The starting design is a 72-residue minibinder against a lipocalin-like domain-containing protein from Chloroflexota.

Target sequence: MKRFYMVLVLTAALLVSACGQKESPIIYPTPELTNDWTVSMTQTGGIMGLQRTIEVNADGSYTVTDSRSGDVVTGTLAADEIGELKGLVTSIKFVAPELQTNCADCFLYDINIQSSGRKLIIQADDVTLPDSGVEALVSFLRGKIEAAMQ

Starting design: QLFDPYVDEDQHGRPELIVDVARDATLSQVEAYLKSEEFARAKARAEEEYGEFSAYLSFPIEPGYRYMQRVQ

Modelled complex:
Amino acid sequence: MKRFYMVLVLTAALLVSACGQKESPIIYPTPELTNDWTVSMTQTGGIMGLQRTIEVNADGSYTVTDSRSGDVVTGTLAADEIGELKGLVTSIKFVAPELQTNCADCFLYDINIQSSGRKLIIQADDVTLPDSGVEALVSFLRGKIEAAMQ
Amino acid sequence: QLFDPYVDEDQHGRPELIVDVARDATLSQVEAYLKSEEFARAKARAEEEYGEFSAYLSFPIEPGYRYMQRVQ
Repeated sequence: MKRFYMVLVLTAALLVSACGQKESPIIYPTPELTNDWTVSMTQTGGIMGLQRTIEVNADGSYTVTDSRSGDVVTGTLAADEIGELKGLVTSIKFVAPELQTNCADCFLYDINIQSSGRKLIIQADDVTLPDSGVEALVSFLRGKIEAAMQ
Repeated sequence: QLFDPYVDEDQHGRPELIVDVARDATLSQVEAYLKSEEFARAKARAEEEYGEFSAYLSFPIEPGYRYMQRVQ
């Protein structure tokens, strides 16, 4: 039953766009962060070749992992921080970067947002970030990583 | 080729059968693929090799953005 709703949602979105000669666009709503969601980001690269991951769960618990050292730090977002994170996710704008990075010192950011059987996967780097739809989200998550790794 | 199935792991090491969907695939082609013998065989191979798994369609939105929808 619920699997049919997932297929039907895709079908309904296409029906709304039936006016054109070409296929209707598939509409990709940002995931609503309702029960049982996660938001994660992996920061890789820089001069040091770092690899650091934060994963935030629906109850506000989060884990920061540094794969080079093996360090694991846990924490919990306050209720207002959970609200802020949800707002940052719902404000994502899908903006195609015009430049391909060739910055040797850049960090790469791989973001994974999951809720209710949907995932939004976003890749950005230090060059594309100011013109991306995710700068504020990356800044929030990076701040948590940096605080944990001090 | 419009559909490229492969298995990867989620952030917790759990197996996921991911079907990369070509940008020019239509909804009708996606629906037909989900009912196809090709997809059934990909699922059977994933189950045989990994046991329980989740399955997703993966759609490109823009460079640097992918949207995935669970189908199993």

The binder lays its strand 4 alongside a target strand, with the backbones of G64, R66, M68 and R70 hydrogen-bonding to those of target Q123, I121, K119 and G117. Binder F59, I61, Y65 and Y67 cover a mostly hydrophobic patch that includes target Y28, P29, F94 and I122. Binder E16 and Y56 meet target K119, while Q11 and H12, in a binder loop, hydrogen-bond to target E55.

All structures and binding effects here come from computation, not from measurement. Each variant is built on the running best and compared with it, and mutations always refer to the binder.

## Variant 1: E16Q/Y56R/I61D/R70A

This combination is predicted to diminish binding sharply. The model cannot place the variant reliably, so any explanation rests on the old contacts. E16Q removes the charge that paired with target K119, Y56R brings a positive charge near that lysine, and I61D puts an acid where isoleucine lay against target Y28 and F94. R70A shortens a side chain beside target G117.

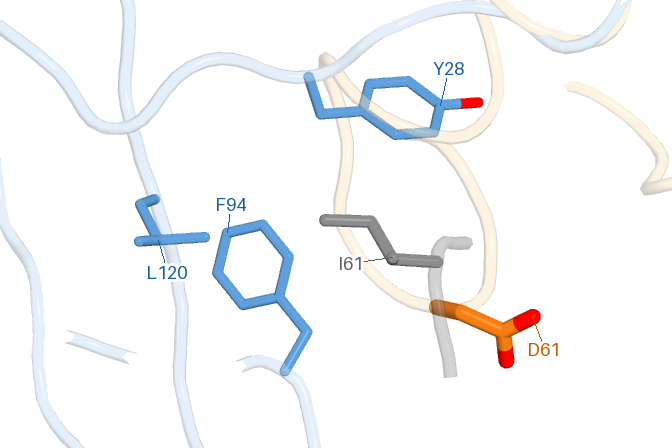
I61D near target Y28, F94 and L120, with the variant laid onto the earlier pose and the old side chain in gray, the new in orange and target residues in blue. In every panel, a dashed line is a polar contact in that particular model; some don't hold up in repeat predictions, and the text doesn't count them.

## Variant 2: R66F

R66F leaves predicted binding about the same. The strand 4 backbone keeps its hydrogen bond to target I121, and the new ring rests against that isoleucine. Small gains and losses nearby may cancel, as binder Y65 reaches target L120 while binder I61 leaves target F94. The mutation is not kept.

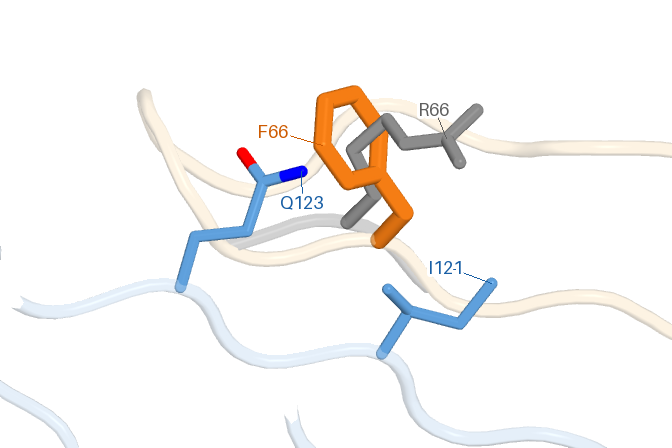
R66F with target I121 and Q123.

## Variant 3: E31V/Y56R/I61N

The variant is expected to be a much weaker binder, and no dependable complex emerges. E31, in helix 1, had no lasting contact to lose. The likelier causes lie in strand 3, where arginine again faces target K119 and a polar residue replaces the isoleucine that met target Y28 and F94.

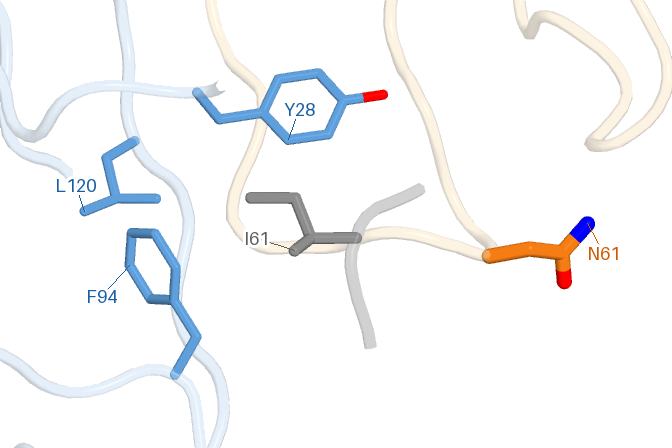
I61N near target Y28, F94 and L120, with the variant laid onto the earlier pose.

## Variant 4: I61L

With I61L alone, predicted binding is essentially unchanged. Leucine stays against target Y28 but gives up F94, and binder Q11 picks up a hydrogen bond to target N112. The position seems to tolerate a similar aliphatic side chain. The starting design remains the running best.

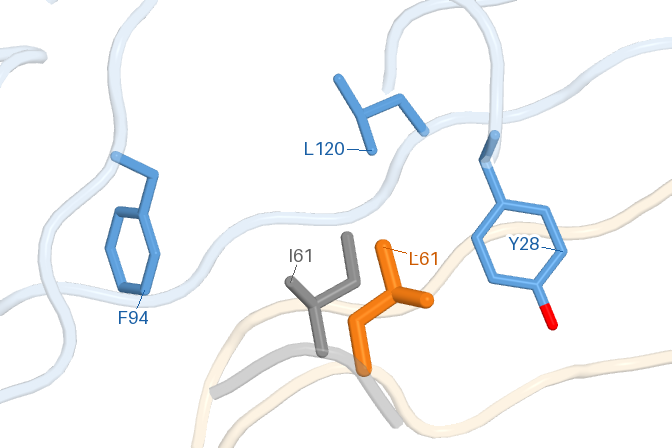
I61L with target Y28, F94 and L120.

## Variant 5: G64Y

G64Y is predicted to diminish binding. Glycine, in the loop leading into strand 4, made a backbone hydrogen bond to target Q123. Tyrosine loses that bond and only grazes target F94, and the binder settles differently. A bulky residue probably fits poorly at this end of the strand pairing.

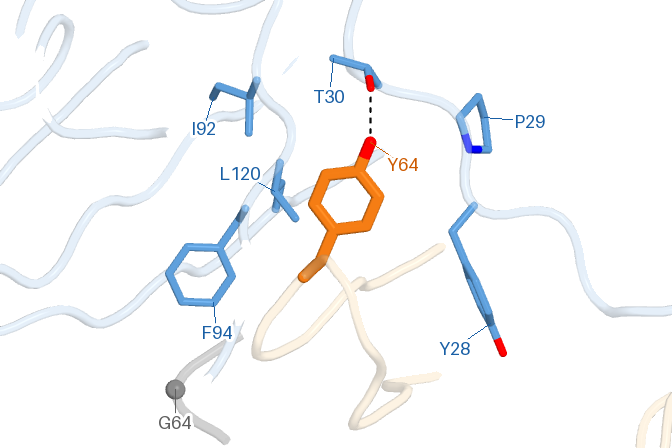
G64Y with target Y28, P29, I92 and F94, with the old binder laid onto the new pose.

## Variant 6: I61L/Y67L/M68Q

Together these mutations are predicted to boost binding, and the variant becomes the running best. In strand 4, L67 stays against target R118 but loses the tyrosine's hydrogen bond to it and its reach to target Y28 and P29. Q68 keeps methionine's contacts with target K119 and I121, and L61 lies against target Y28.

The binder repositions, with E62 now hydrogen-bonding to target Y28 and F59 moving to target L10. Since I61L alone was neutral, the strand 4 mutations probably contribute, though neither is isolated.

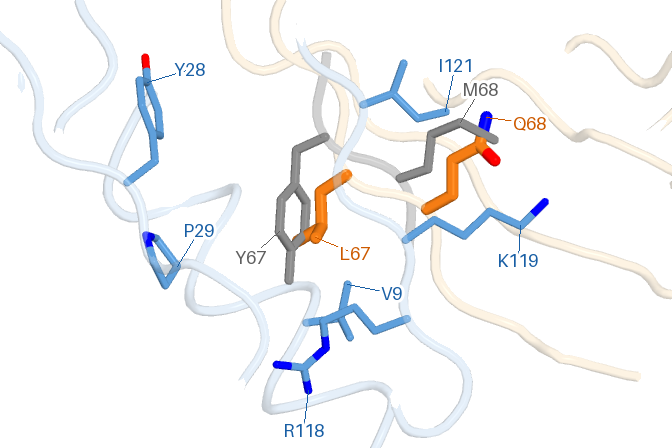
M68Q and Y67L with target Y28, P29, R118, K119 and I121.

## Variant 7: E16R/L34F/F59Y/L67Y

A far weaker binder is expected from this set, which the model fails to dock convincingly. E16R turns the salt bridge with target K119 into a likely repulsion. L34F enlarges a helix residue touching target M6, F59Y adds a hydroxyl near the nonpolar target V9, L10 and A13, and L67Y restores the tyrosine by target R118. Charge reversal is a plausible but unproven cause.

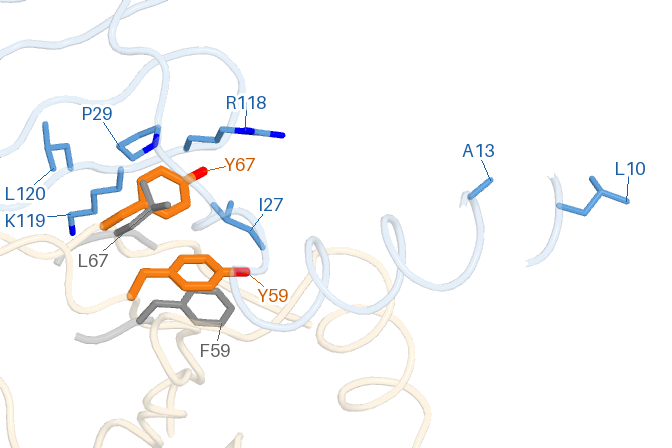
L67Y and F59Y with target L10, A13, P29 and R118.

## Variant 8: D10N/G64S/Y65F

This variant is expected to be a weaker binder. S64 keeps the backbone bond to target Q123 and adds hydrogen bonds to the backbone of target P97 and Q123. As the binder moves, F65 holds target F94 and I122 and gains I92, but loses Y28, L120 and the hydrogen bond to P29. Position 10 stays off the interface. The added bonds evidently do not offset the other changes.

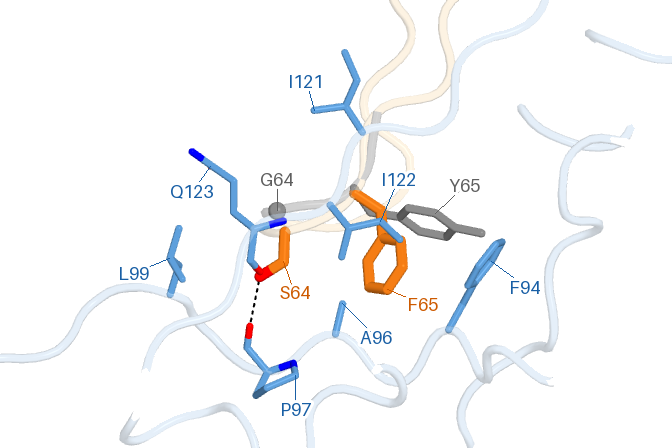
Y65F and G64S with target F94, P97, I122 and Q123.

## Variant 9: F59L/R66W/Q68M/R70L

Predicted binding falls steeply with these mutations, and the variant has no trustworthy placement. F59L shrinks the side chain against target V9, L10 and A13. The others make the paired strand more hydrophobic opposite target I121, K119 and G117. Side-chain swaps need not break backbone bonds, so the old contacts do not identify a cause.

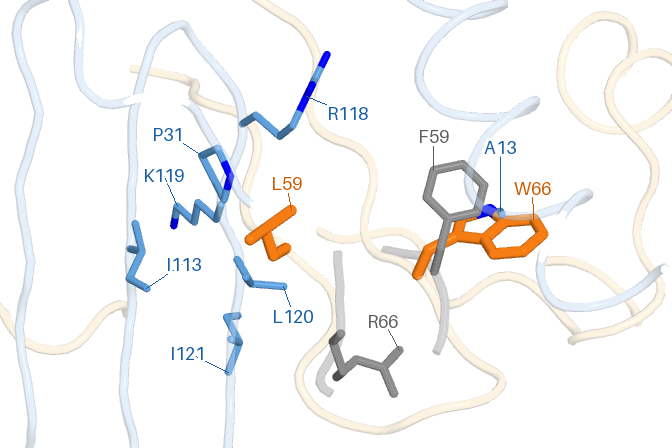
F59L and R66W near target A13, K119 and I121, with the variant laid onto the earlier pose.

## Variant 10: Y56W

Y56W makes no appreciable difference to predicted binding. The larger ring spreads from target K119 onto G117 and R118. The binder adjusts so that L61 and E62 reach target F94, while E62 and Y65 leave target Y28, perhaps an even trade. Variant 6 remains the running best.

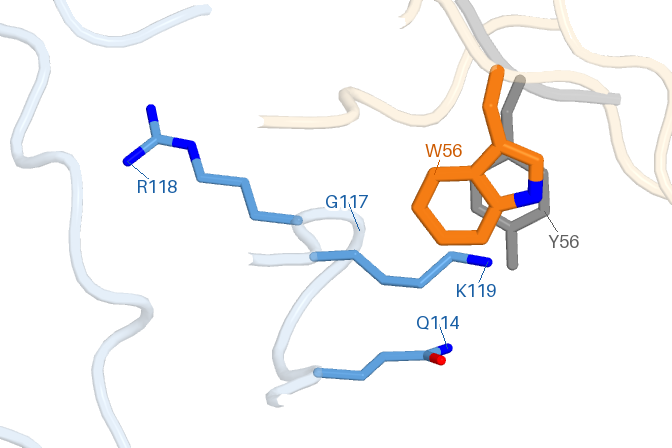
Y56W with target Q114, G117, R118 and K119.

## Variant 11: D10W/F59M/Y65W/Q69Y

These mutations are predicted to diminish binding greatly. M59 loses phenylalanine's hold on target V9, L10 and A13, and W10 finds no partner. W65 stays in the patch around target F94 and I122 but leaves Y28. Y69 trades a hydrogen bond to the target G117 backbone for contact with R118. The binder moves and its H12 releases target E55, suggesting that the added bulk unsettles the fit.

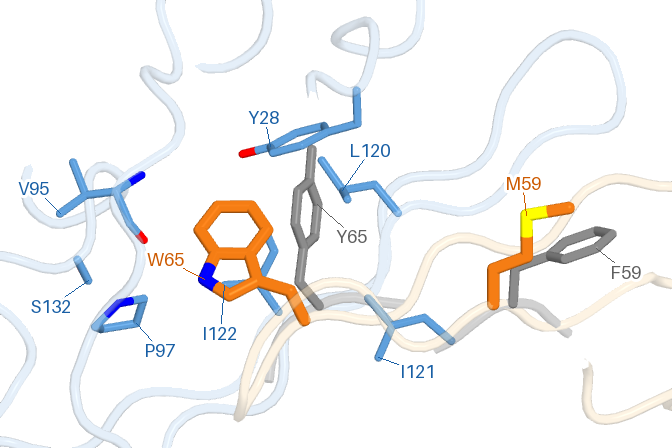
Y65W and F59M with target Y28, V95, L120 and I122.

## Variant 12: Q11E/H12D/K35N/V71I

The prediction here is for a weaker binder. Q11 and H12 both hydrogen-bonded to target E55, and their acidic replacements lose contact, as like charges would suggest. K35N removes a positive charge close to target R3, but any relief is apparently insufficient. V71I gives up only a faint touch on target K2.

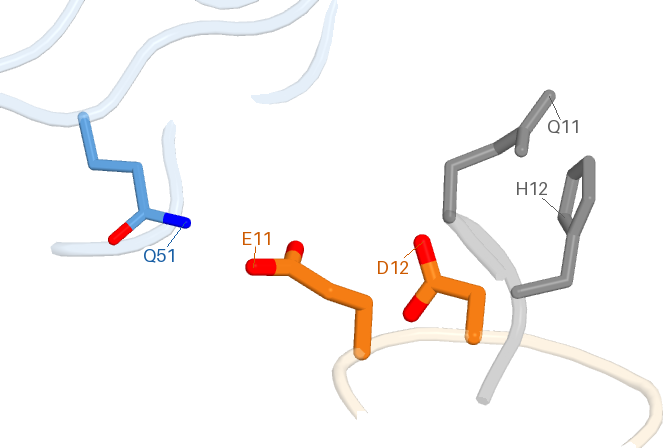
Q11E and H12D with target Q51, with the old binder laid onto the new pose.

## Variant 13: D10V/E31H/Y56R

This variant is expected to bind far more weakly, and its position on the target is unresolved. D10 made no lasting contact and E31 only brushed target V7, which directs suspicion to Y56R beside target K119. Every variant so far with that arginine has fared very poorly, although always with other mutations present.

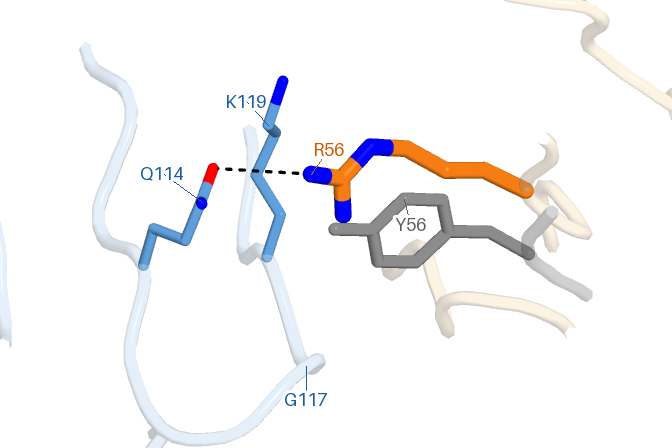
Y56R with target Q114, G117 and K119.

## Variant 14: E16D/Y65F/R66H

Predicted binding is greatly diminished by this trio. D16 retains the salt bridge to target K119, and H66 retains the backbone bond to target I121. In an altered pose, F65 keeps target F94 and I122 but loses Y28, L120 and the hydrogen bond to P29. These modest changes do not explain so large a drop.

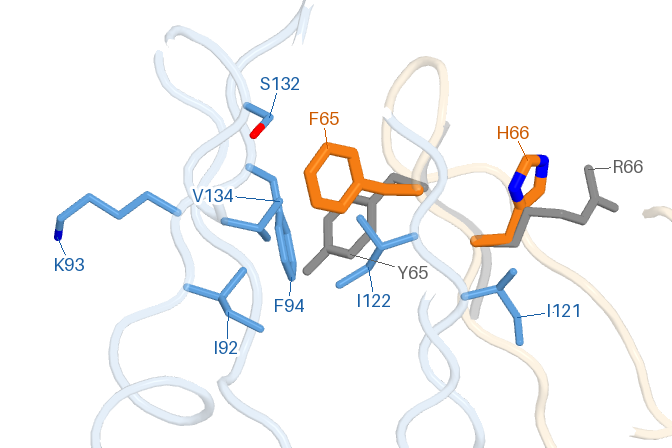
Y65F and R66H with target F94, I121 and I122.

## Variant 15: Q11L

Q11L is predicted to boost binding, and it is carried into the running best. This loop position exchanges a hydrogen bond with target E55 for nonpolar contact with target T53. The binder resettles, with F59 leaving target L10 and Y65 leaving target Y28. Covering the threonine with leucine may be worth more than a polar bond that must compete with water.

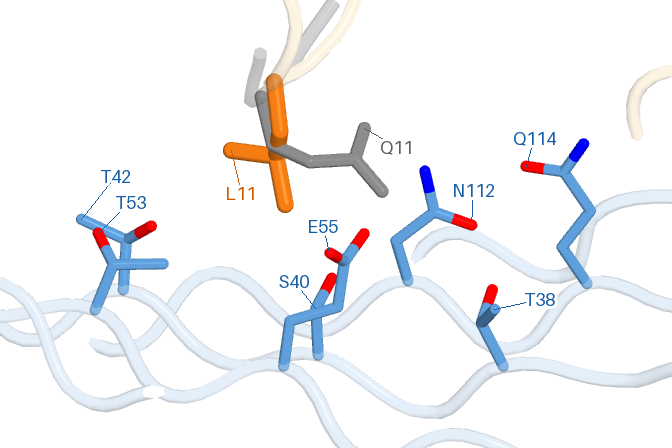
Q11L with target S40, T53, E55 and Q114.

## Variant 16: E9R/E48A/Y56W/Y65V

A stronger binder is expected from this combination, which becomes the running best. W56 spans target G117, R118 and K119, and the compact V65 keeps the contacts tyrosine had with target F94 and I122. Positions 9 and 48 stay clear of the target. With a change in pose, binder Q68 gains a hydrogen bond to target K119 and binder L61 leaves target Y28. Y56W was neutral in an earlier background, and no single mutation can be credited.

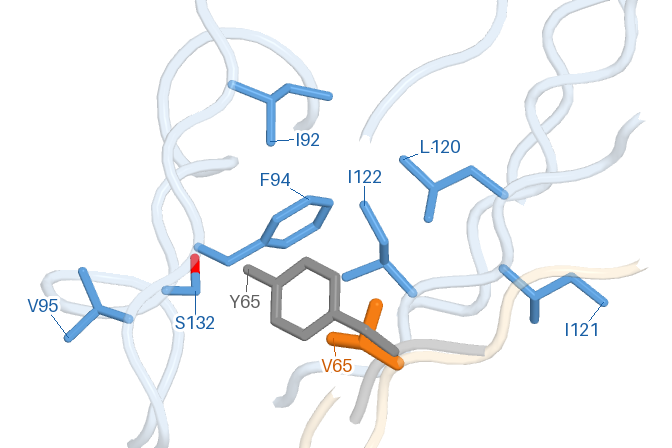
Y65V with target I92, F94, L120 and I122.

## Variant 17: E16I/E62N/Q69R

These mutations are predicted to diminish binding by a wide margin. I16 cannot form the salt bridge to target K119, and R69 loses glutamine's hydrogen bond to the target G117 backbone. N62 moves from the edge of target A96 to target Y28, but the repositioned binder loses L11's contact with target T53 and E55. The gain at Y28 seems a poor exchange for those anchors.

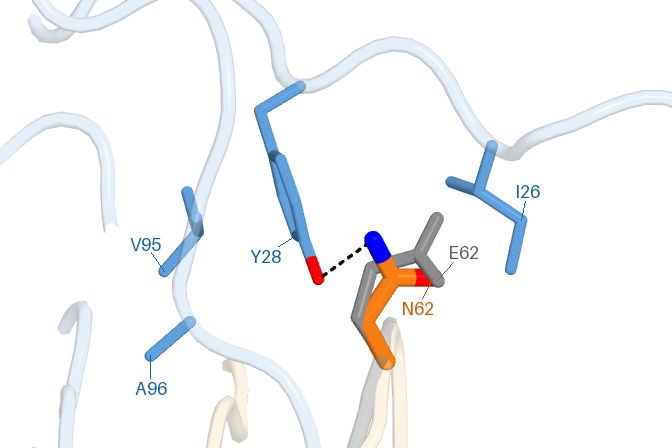
E62N with target I26, Y28, V95 and A96.

## Variant 18: S28N/L61W/P63S/R66Y

The variant is expected to be a much weaker binder. W61 extends from target P29 to Y28, and Y66 keeps its backbone bond while covering target I121 and Q123. Binder N28 is off the interface, and S63 only skims target P97 and L99. The contacts do not account for the drop, though the pose changes and losing proline may loosen the loop before strand 4.

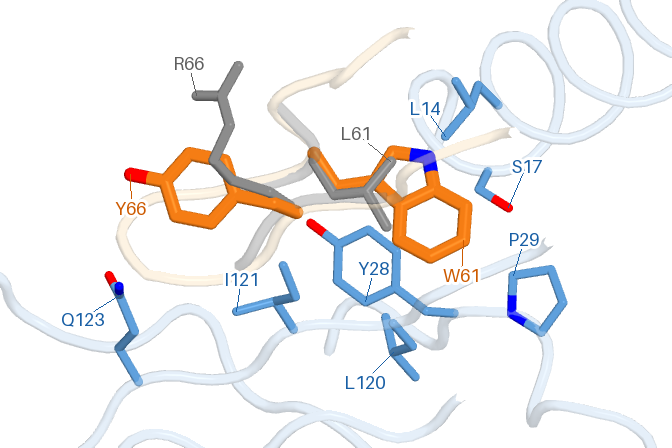
L61W and R66Y with target Y28, P29, I121 and Q123, with the old binder laid onto the new pose.

## The final design

Variant 16 is the best overall and carries E9R/Q11L/E48A/Y56W/I61L/Y65V/Y67L/M68Q. It is expected to be a far stronger binder than the starting design, and its interface is modelled with confidence.

Final sequence: QLFDPYVDRDLHGRPELIVDVARDATLSQVEAYLKSEEFARAKARAEAEYGEFSAWLSFPLEPGVRLQQRVQ

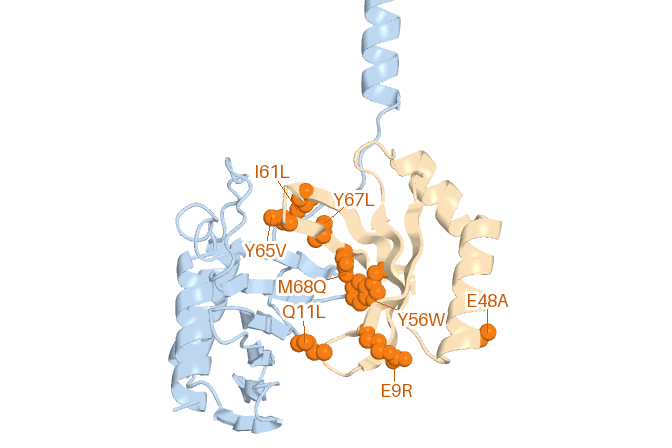
The final complex, with the target in pale blue, the binder in pale orange and side chains that differ from the start as orange spheres.

## What the target wants

The predictions favor a binder that pairs a strand with target G117 to Q123, through the backbones of binder positions 64, 66, 68 and 70. Glycine suits position 64, where tyrosine loses the bond. Glutamines at 68 and 69 add hydrogen bonds to target K119 and the G117 backbone.

Around target K119, the favored arrangement is glutamate at binder position 16 and tyrosine or tryptophan at 56. Every variant that replaces E16 or introduces R56 is predicted to bind much more weakly, though none isolates either change. Near target T53 and E55, the predictions favor leucine at binder position 11, the only mutation to help on its own, beside a hydrogen-bonding histidine at 12.

The hydrophobic patch is served by modest aliphatic residues, with binder L61 against target P29 and binder V65 against target F94 and I122. The predictions argue against acids facing target E55, positive charge at 16 or 56, and aspartate or asparagine at 61. They also give little reason to add bulk just for contact, since larger rings at 61, 65 and 66 touch the target without appearing in any improved variant.